# Changing a nanobody against a Halogranum AsnC/Lrp protein

The starting design is a nanobody lying along an edge strand of its target, the AsnC/Lrp ligand binding domain-containing transcription regulator from Halogranum.

Target sequence: MVHAYVMVAAESGESPAVLSTISEFENVTESHIVAGEWDLIVEVDADRIYEVLKLVSSNVGTVEGVEATRTYIALE

Starting nanobody: QVQLQESGGGLVQAGGSLRLSCAASGRSVHKLTFAWFRQTPGKEREFVAAIFAKKHSELYADSVKGRLTISRGNAKNTVSLQMNVLKPDDTAVYYCAAVRRLKEDMFDYWGQGTQVTVSS

Predicted complex (target, then binder):
């Protein structure tokens, strides 16, 4: 079991659209617009680390309006 | 065909710093996803960090949060792991790994590993 937190930086004004898109991805358990250095925080549950890497690379990372991500992966 | 070569390992006291580097040679290395893994004897390889080719996207094991930073060189054929505030638990062989497209089989290319030893 793997838990991950994906911090997302979005283009100005794009956070609501990015949130709506990301919230529908498989393995995403929560997503929120936040204040601070990052614009969104996305919580992810998966069975293996590979699934987190693929989600960030192929799903979150390809969403229009996403500029950057940083992910922290906890095993357990 | 891709070859990976790690460097920068060594012995350091707790609280110290090291910078690991991985140089990739071969076909289309600018498109690779790079990662660092580490392994202690008798345990499975442990994911440390990864960096993708396309966007500014970095991933870290939570256990190294705030202490280790992965970065990619300007030519995109090198990757570095800046290791700060090192702890004895960071002692391991560190492997550079790479892949073109993420799939269930994980990473296709691996370096030989570089030893990091953190003394207390």
């Amino acid at each position: 079991m793997v838990h991950a937190y994906v911090m997302v930086a979005a283009e100005s004004g794009e956070s609501p659209a990015v949130l709506s898109t990301i919230s529908e991805f498989e393995n995403v358990t929560e997503s929120h617009i936040v204040a601070g250095e990052w614009d969104l925080i996305v919580e992810v549950d998966a069975d293996r680390i590979y699934e987190v890497l693929k989600l960030v690379s192929s799903n979150v990372g390809t969403v229009e309006g996403v500029e950057a991500t940083r992910t922290y992966i906890a095993l357990e | 065909q891709v070859q990976l070569q790690e460097s920068g390992g060594g012995l350091v006291q707790a609280g110290g710093s090291l910078r690991l580097s991985c140089a990739a040679s071969g076909r289309s290395v600018h498109k690779l996803t790079f990662a660092w893994f580490r392994q202690t004897p008798g345990k499975e390889r442990e994911f440390v960090a990864a960096i993708f080719a396309k966007k500014h996207s970095e991933l870290y094991a939570d256990s190294v949060k705030g202490r280790l930073t992965i970065s990619r060189g300007n030519a995109k054929n090198t990757v570095s792991l800046q290791m700060n505030v090192l702890k004895p638990d960071d002692t391991a062989v560190y492997y550079c790994a790479a892949v073109r497209r993420l799939k269930e089989d994980m990473f296709d290319y691996w370096g030989q590993g570089t030893q990091v030893t953190v003394s207390s």

Numbering runs sequentially along each chain. Nanobody H56, E58, Y60 and D62 form backbone hydrogen bonds with target T69, T71 and I73, and E58 makes a salt bridge to target R70. Nanobody F52, L59, L102 and F107 gather around L53 on a target helix, while E104 rests against target Y50.

Structures and outcomes are all predictions, with no laboratory measurement behind them. Each variant changes the incumbent, the best nanobody so far, and is compared with it.

## A53→S + H56→R

What does A53→S + H56→R do in CDR2?

Computed binding goes up, and this becomes the incumbent. Position 53 has no lasting contact either way. R56 keeps the backbone bond to target T69 and adds contact with target A68, which may outweigh sitting near the like-charged target R70.

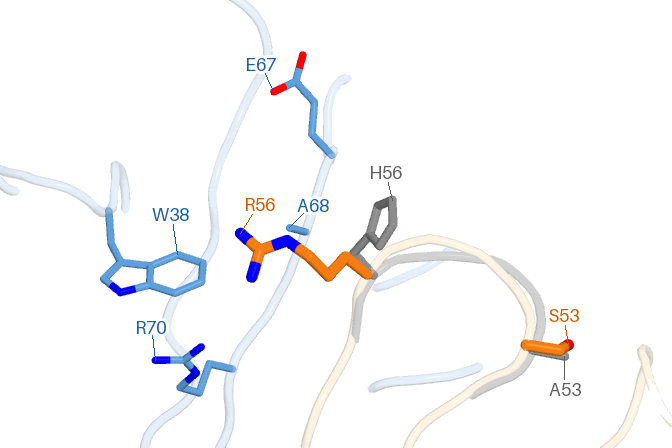
H56→R and A53→S near target E67, A68 and R70, with old side chains gray, new ones orange and target residues blue. Throughout, dashed lines are the polar contacts of just the one model drawn; the text counts only contacts that most of the models share.

## S57→D + E104→G + M106→E

How does S57→D + E104→G + M106→E fare?

The modelled interaction gets weaker. D57 adds a hydrogen bond to target T69, but positions 104 and 106 trade packing against target Y50 for backbone hydrogen bonds. Nanobody F47 also leaves target L53. Lost packing may outweigh the new polar contacts.

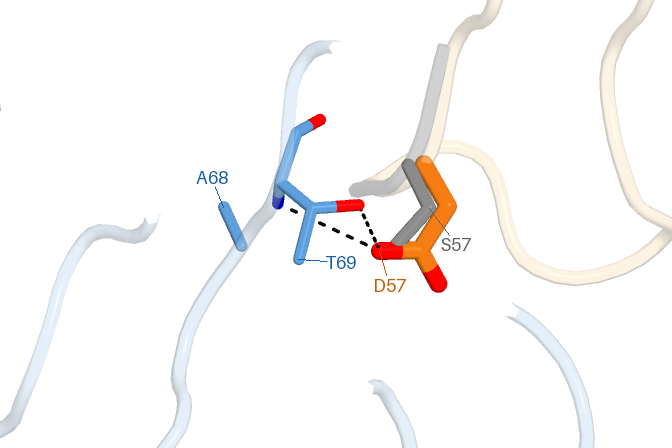
S57→D beside target A68 and T69.

## F52→D + M106→E

What follows from F52→D + M106→E?

This variant is expected to be a much weaker binder. F52 covers target L53, V56 and S57, whereas the small, charged D52 only grazes the last. E106 nearly loses target Y50. Uncovering hydrophobic surface is a plausible cost.

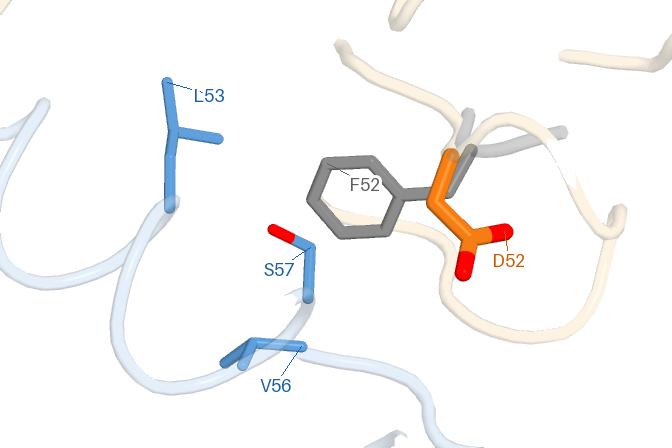
F52→D facing target L53, V56 and S57.

## S57→P + E58→Y + E104→D

What happens with S57→P + E58→Y + E104→D?

It is computed to be strongly unfavorable, and the nanobody cannot be placed reliably. Proline lacks serine's hydroxyl for bonding to target T69, tyrosine cannot form the salt bridge to target R70, and aspartate has less reach toward target Y50. Any could contribute.

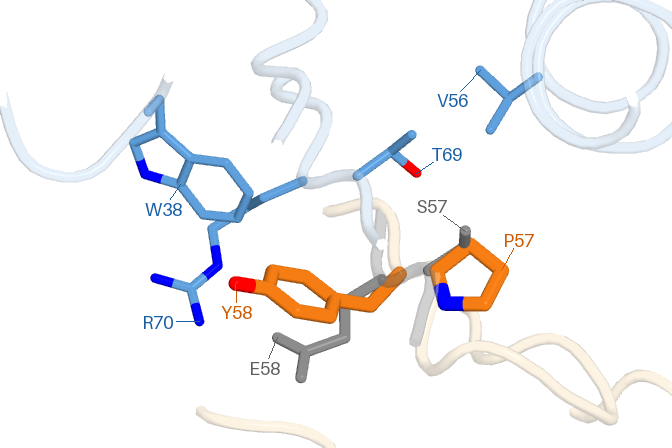
E58→Y and S57→P laid onto the earlier pose, near target V56, T69 and R70.

## K103→R + E104→G

How does CDR3 respond to K103→R + E104→G?

Computed binding drops sharply. R103 loses lysine's faint contact with target Y50, G104 hardly reaches that ring, and nanobody M106 lets go too. Without a side chain at 104, the loop may be poorly anchored.

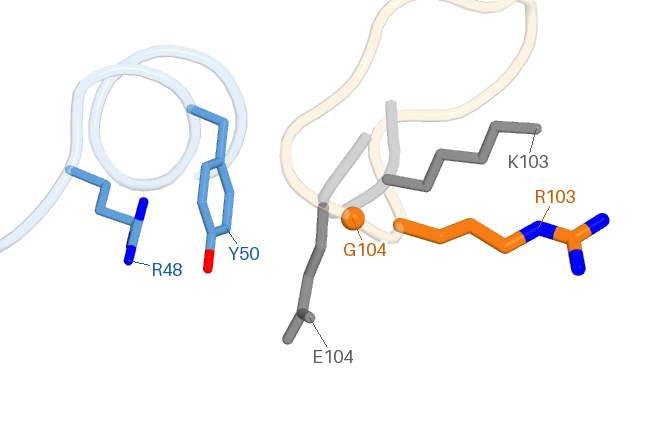
E104→G and K103→R near target R48 and Y50.

## E58→Q + E104→F

What comes of replacing two acids through E58→Q + E104→F?

The modelled interaction gets much weaker, with no dependable pose. Glutamine keeps glutamate's shape but lacks its charge for target R70, while phenylalanine brings bulk beside target Y50. Their effects cannot be separated.

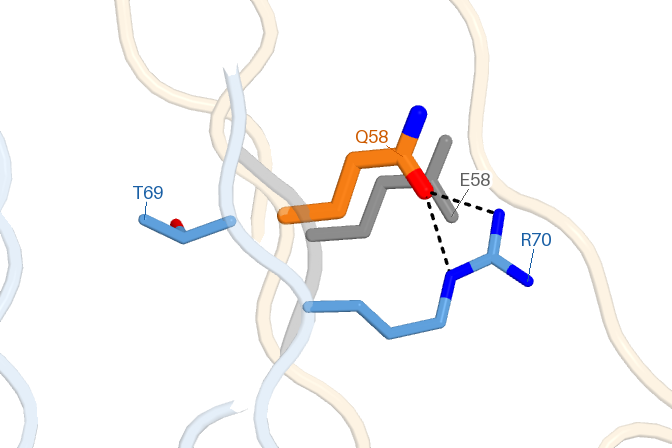
E58→Q beside target T69 and R70.

## F52→Y + L59→F

What is the effect of F52→Y + L59→F?

The variant is expected to be a stronger binder and becomes the incumbent. F59 meets target L53, V56 and T71 as leucine does, perhaps filling the space better. Y52 retains only target S57, and nanobody E104 gains contact with target R48.

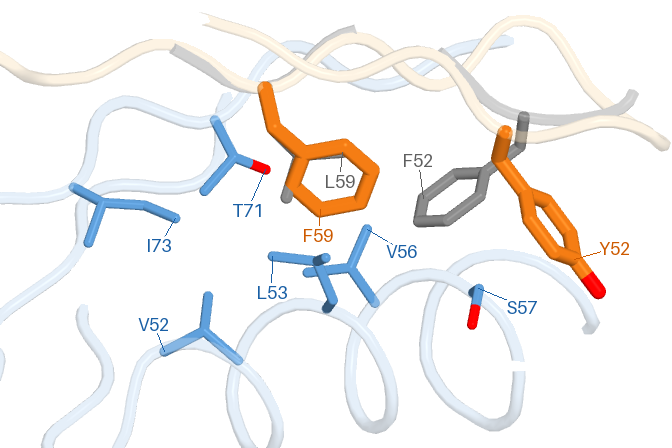
L59→F and F52→Y near target L53, V56, S57 and T71.

## Y52→D + S57→D + D105→G

Where does Y52→D + S57→D + D105→G lead?

It is computed to be favorable, and all three changes carry forward. D57 keeps the hydrogen bond to target T69 and adds contact with target V56. Neither D52 nor G105 holds a lasting contact. Aspartate at 52 may be tolerable now because F59 covers the hydrophobic patch.

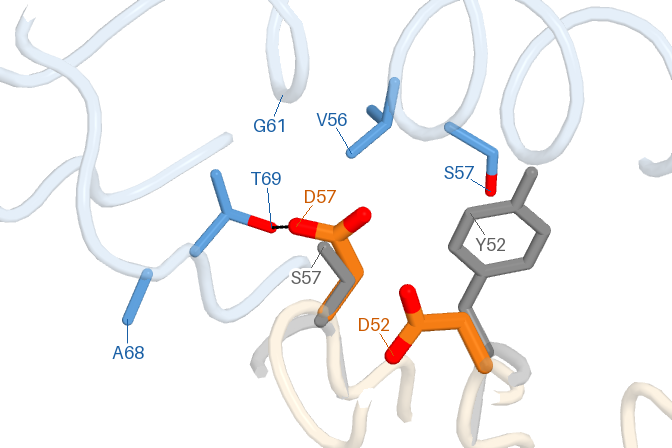
S57→D and Y52→D near target V56, S57 and T69.

## E58→R + L102→V + K103→M

What about E58→R + L102→V + K103→M?

Computed binding falls steeply, and the pose becomes uncertain. R58 would face target R70 with a like charge, and V102 offers less reach toward target L53. The replaced K103 only brushes target Y50. Repulsion is a reasonable suspect, though not isolated.

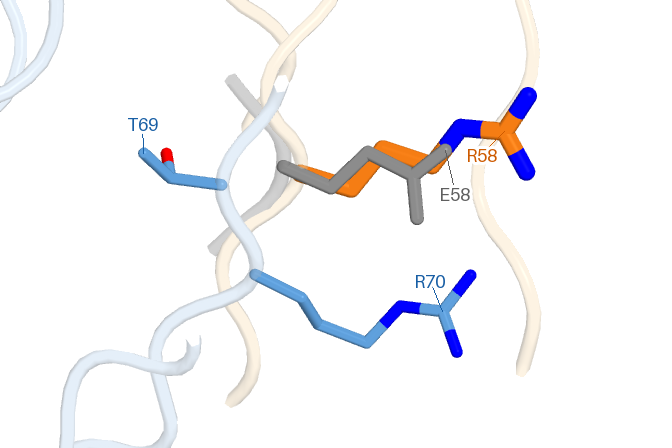
E58→R laid onto the earlier pose, beside target T69 and R70.

## F59→L + E104→G

How does F59→L + E104→G compare?

It is expected to be a far weaker binder, without a trustworthy pose. Leucine offers less surface to target L53 and V56, now with no ring at nanobody position 52 to help. Glycine removes the side chain that meets target Y50 and, in the incumbent, forms a salt bridge with target R48.

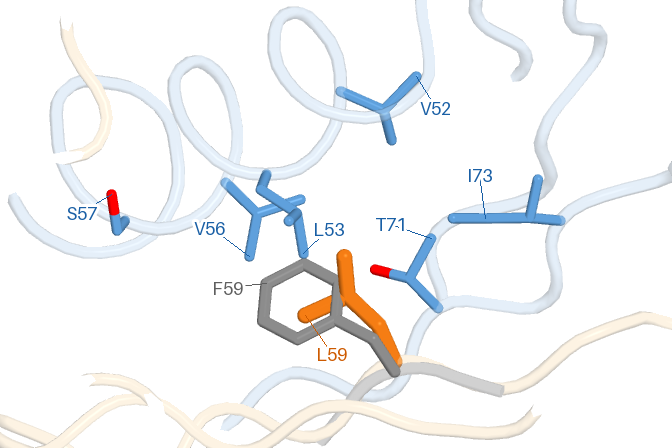
F59→L near target L53, V56 and T71.

## R56→Q + L102→E + F107→Y

What does R56→Q + L102→E + F107→Y bring?

The combination is computed to be highly unfavorable, leaving the placement unresolved. The incumbent's R56 bonds to the backbone of target S57 and G61, which shorter glutamine may not reach. E102 would put charge against hydrophobic target L53, which the replaced F107 only skims.

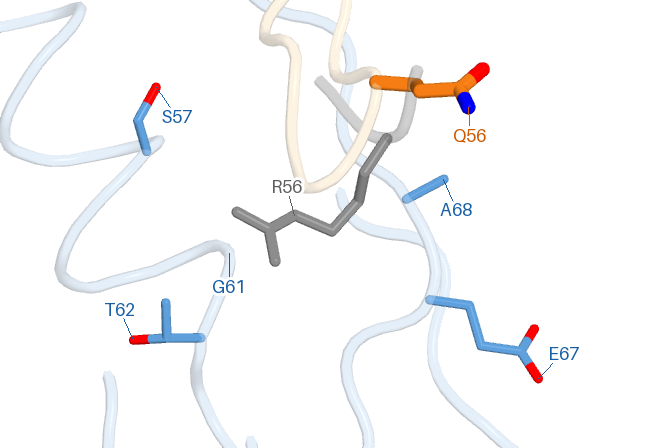
R56→Q laid onto the earlier pose, near target S57, G61 and T62.

## R56→L + F59→L + M106→I

What results from R56→L + F59→L + M106→I?

The modelled interaction weakens greatly, and no reliable pose emerges. L56 cannot make arginine's side-chain hydrogen bonds, and L59 again offers less bulk to the target helix. M106 has no lasting contact to lose, so the CDR2 changes seem likelier causes.

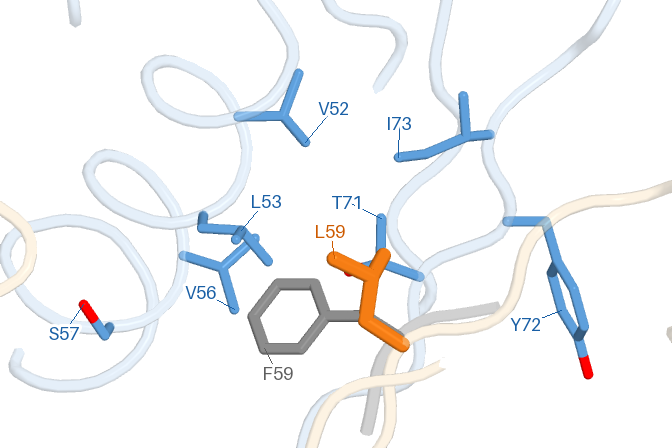
F59→L near target L53, V56, T71 and I73.

## L102→F + F107→L

What does the swap L102→F + F107→L do?

Computed binding goes down a long way. F102 keeps target L53 and adds target K54, while L107 moves from the fringe of target L53 onto target Y50. These added contacts do not explain the loss.

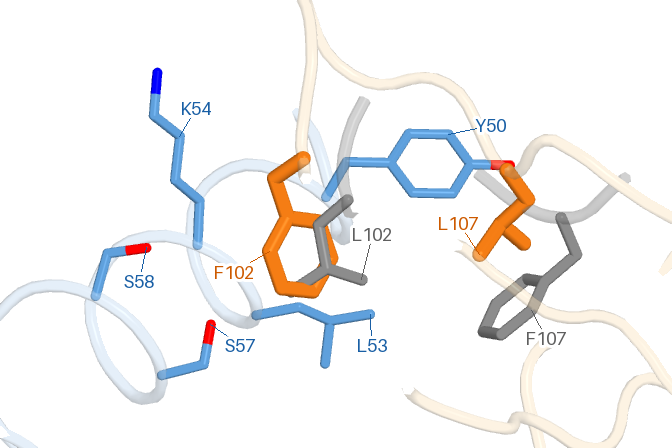
L102→F and F107→L near target Y50, L53 and K54.

## L102→W + K103→M

How does L102→W + K103→M turn out?

It is expected to be a much weaker binder. W102 extends beyond target L53 to target Y50 and K54 and hydrogen-bonds to target S57, while position 103 remains peripheral. Again the contacts give no explanation, though a large ring may fit awkwardly here.

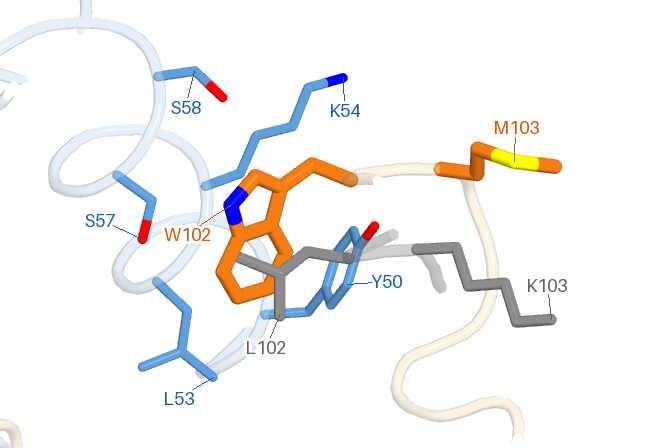
L102→W and K103→M near target Y50, L53, K54 and S57.

## K103→I + M106→F

What happens when K103→I + M106→F adds hydrophobic side chains?

The modelled interaction gets weaker. I103 only grazes target Y50 and K54, and F106 only grazes target Y50, although nanobody L102 and F107 gain contacts. The new side chains may stay too exposed to help.

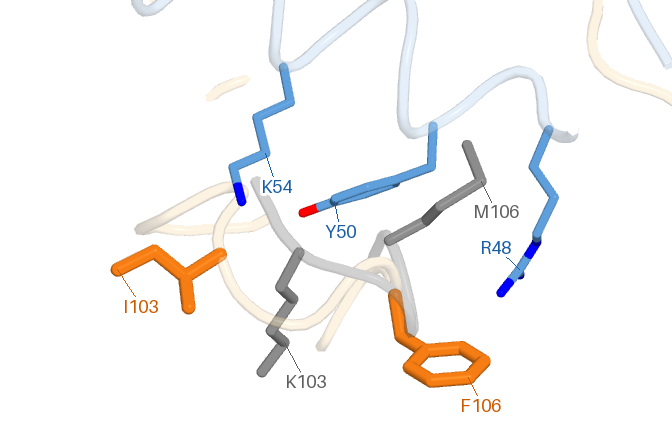
K103→I and M106→F near target R48, Y50 and K54, with the old binder laid onto the new pose.

## F59→Y + K103→R

What is the outcome of F59→Y + K103→R?

It is computed to be very unfavorable. Y59 still meets target L53, V56 and T71, and position 103 still just brushes target Y50. The contacts leave this unexplained, but burying a hydroxyl among hydrophobic groups could be costly.

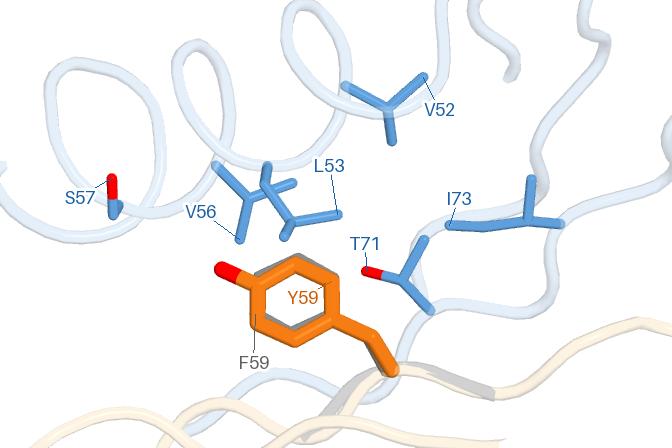
F59→Y near target L53, V56 and T71.

## What does this target want from a binder?

The best design carries F52→D + A53→S + H56→R + S57→D + L59→F + D105→G. It has a confidently modelled interface and is expected to be a much stronger binder than the start.

Final nanobody: QVQLQESGGGLVQAGGSLRLSCAASGRSVHKLTFAWFRQTPGKEREFVAAIDSKKRDEFYADSVKGRLTISRGNAKNTVSLQMNVLKPDDTAVYYCAAVRRLKEGMFDYWGQGTQVTVSS

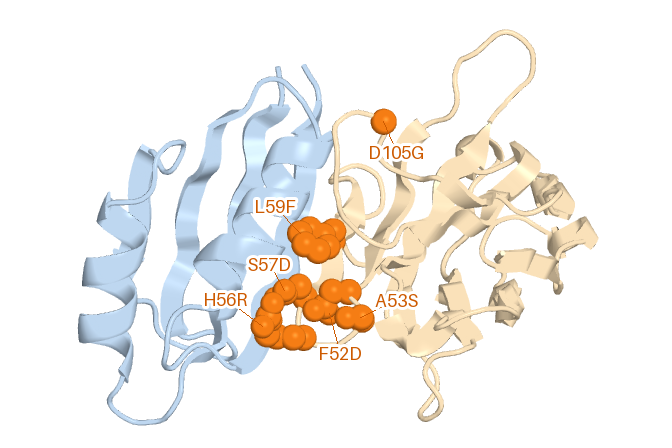
The final complex, target pale blue and nanobody pale orange, with side chains that differ from the start as orange spheres.

Every variant combines changes, so single-position preferences are inferences. The predictions favor backbone pairing of nanobody positions 56, 58, 60 and 62 with target T69, T71 and I73. Along that stretch they favor R56 reaching the backbone of target S57 and G61, a hydrogen-bonding side chain at 57 for target T69, E58 opposite target R70, and F59 covering target L53 and V56. Framework F47, Y60 and K65 add packing against target I49, R70 and Y72.

In CDR3, they favor modestly sized, hydrophobic L102 against target L53, and E104 meeting target R48 and Y50.

They argue against losing the acid at nanobody position 58 or 104, putting rings or charge at 102, or replacing K103. They also disfavor tyrosine at 59, and leucine there once position 52 has lost its ring. Extra contacts alone do not ensure stronger computed binding.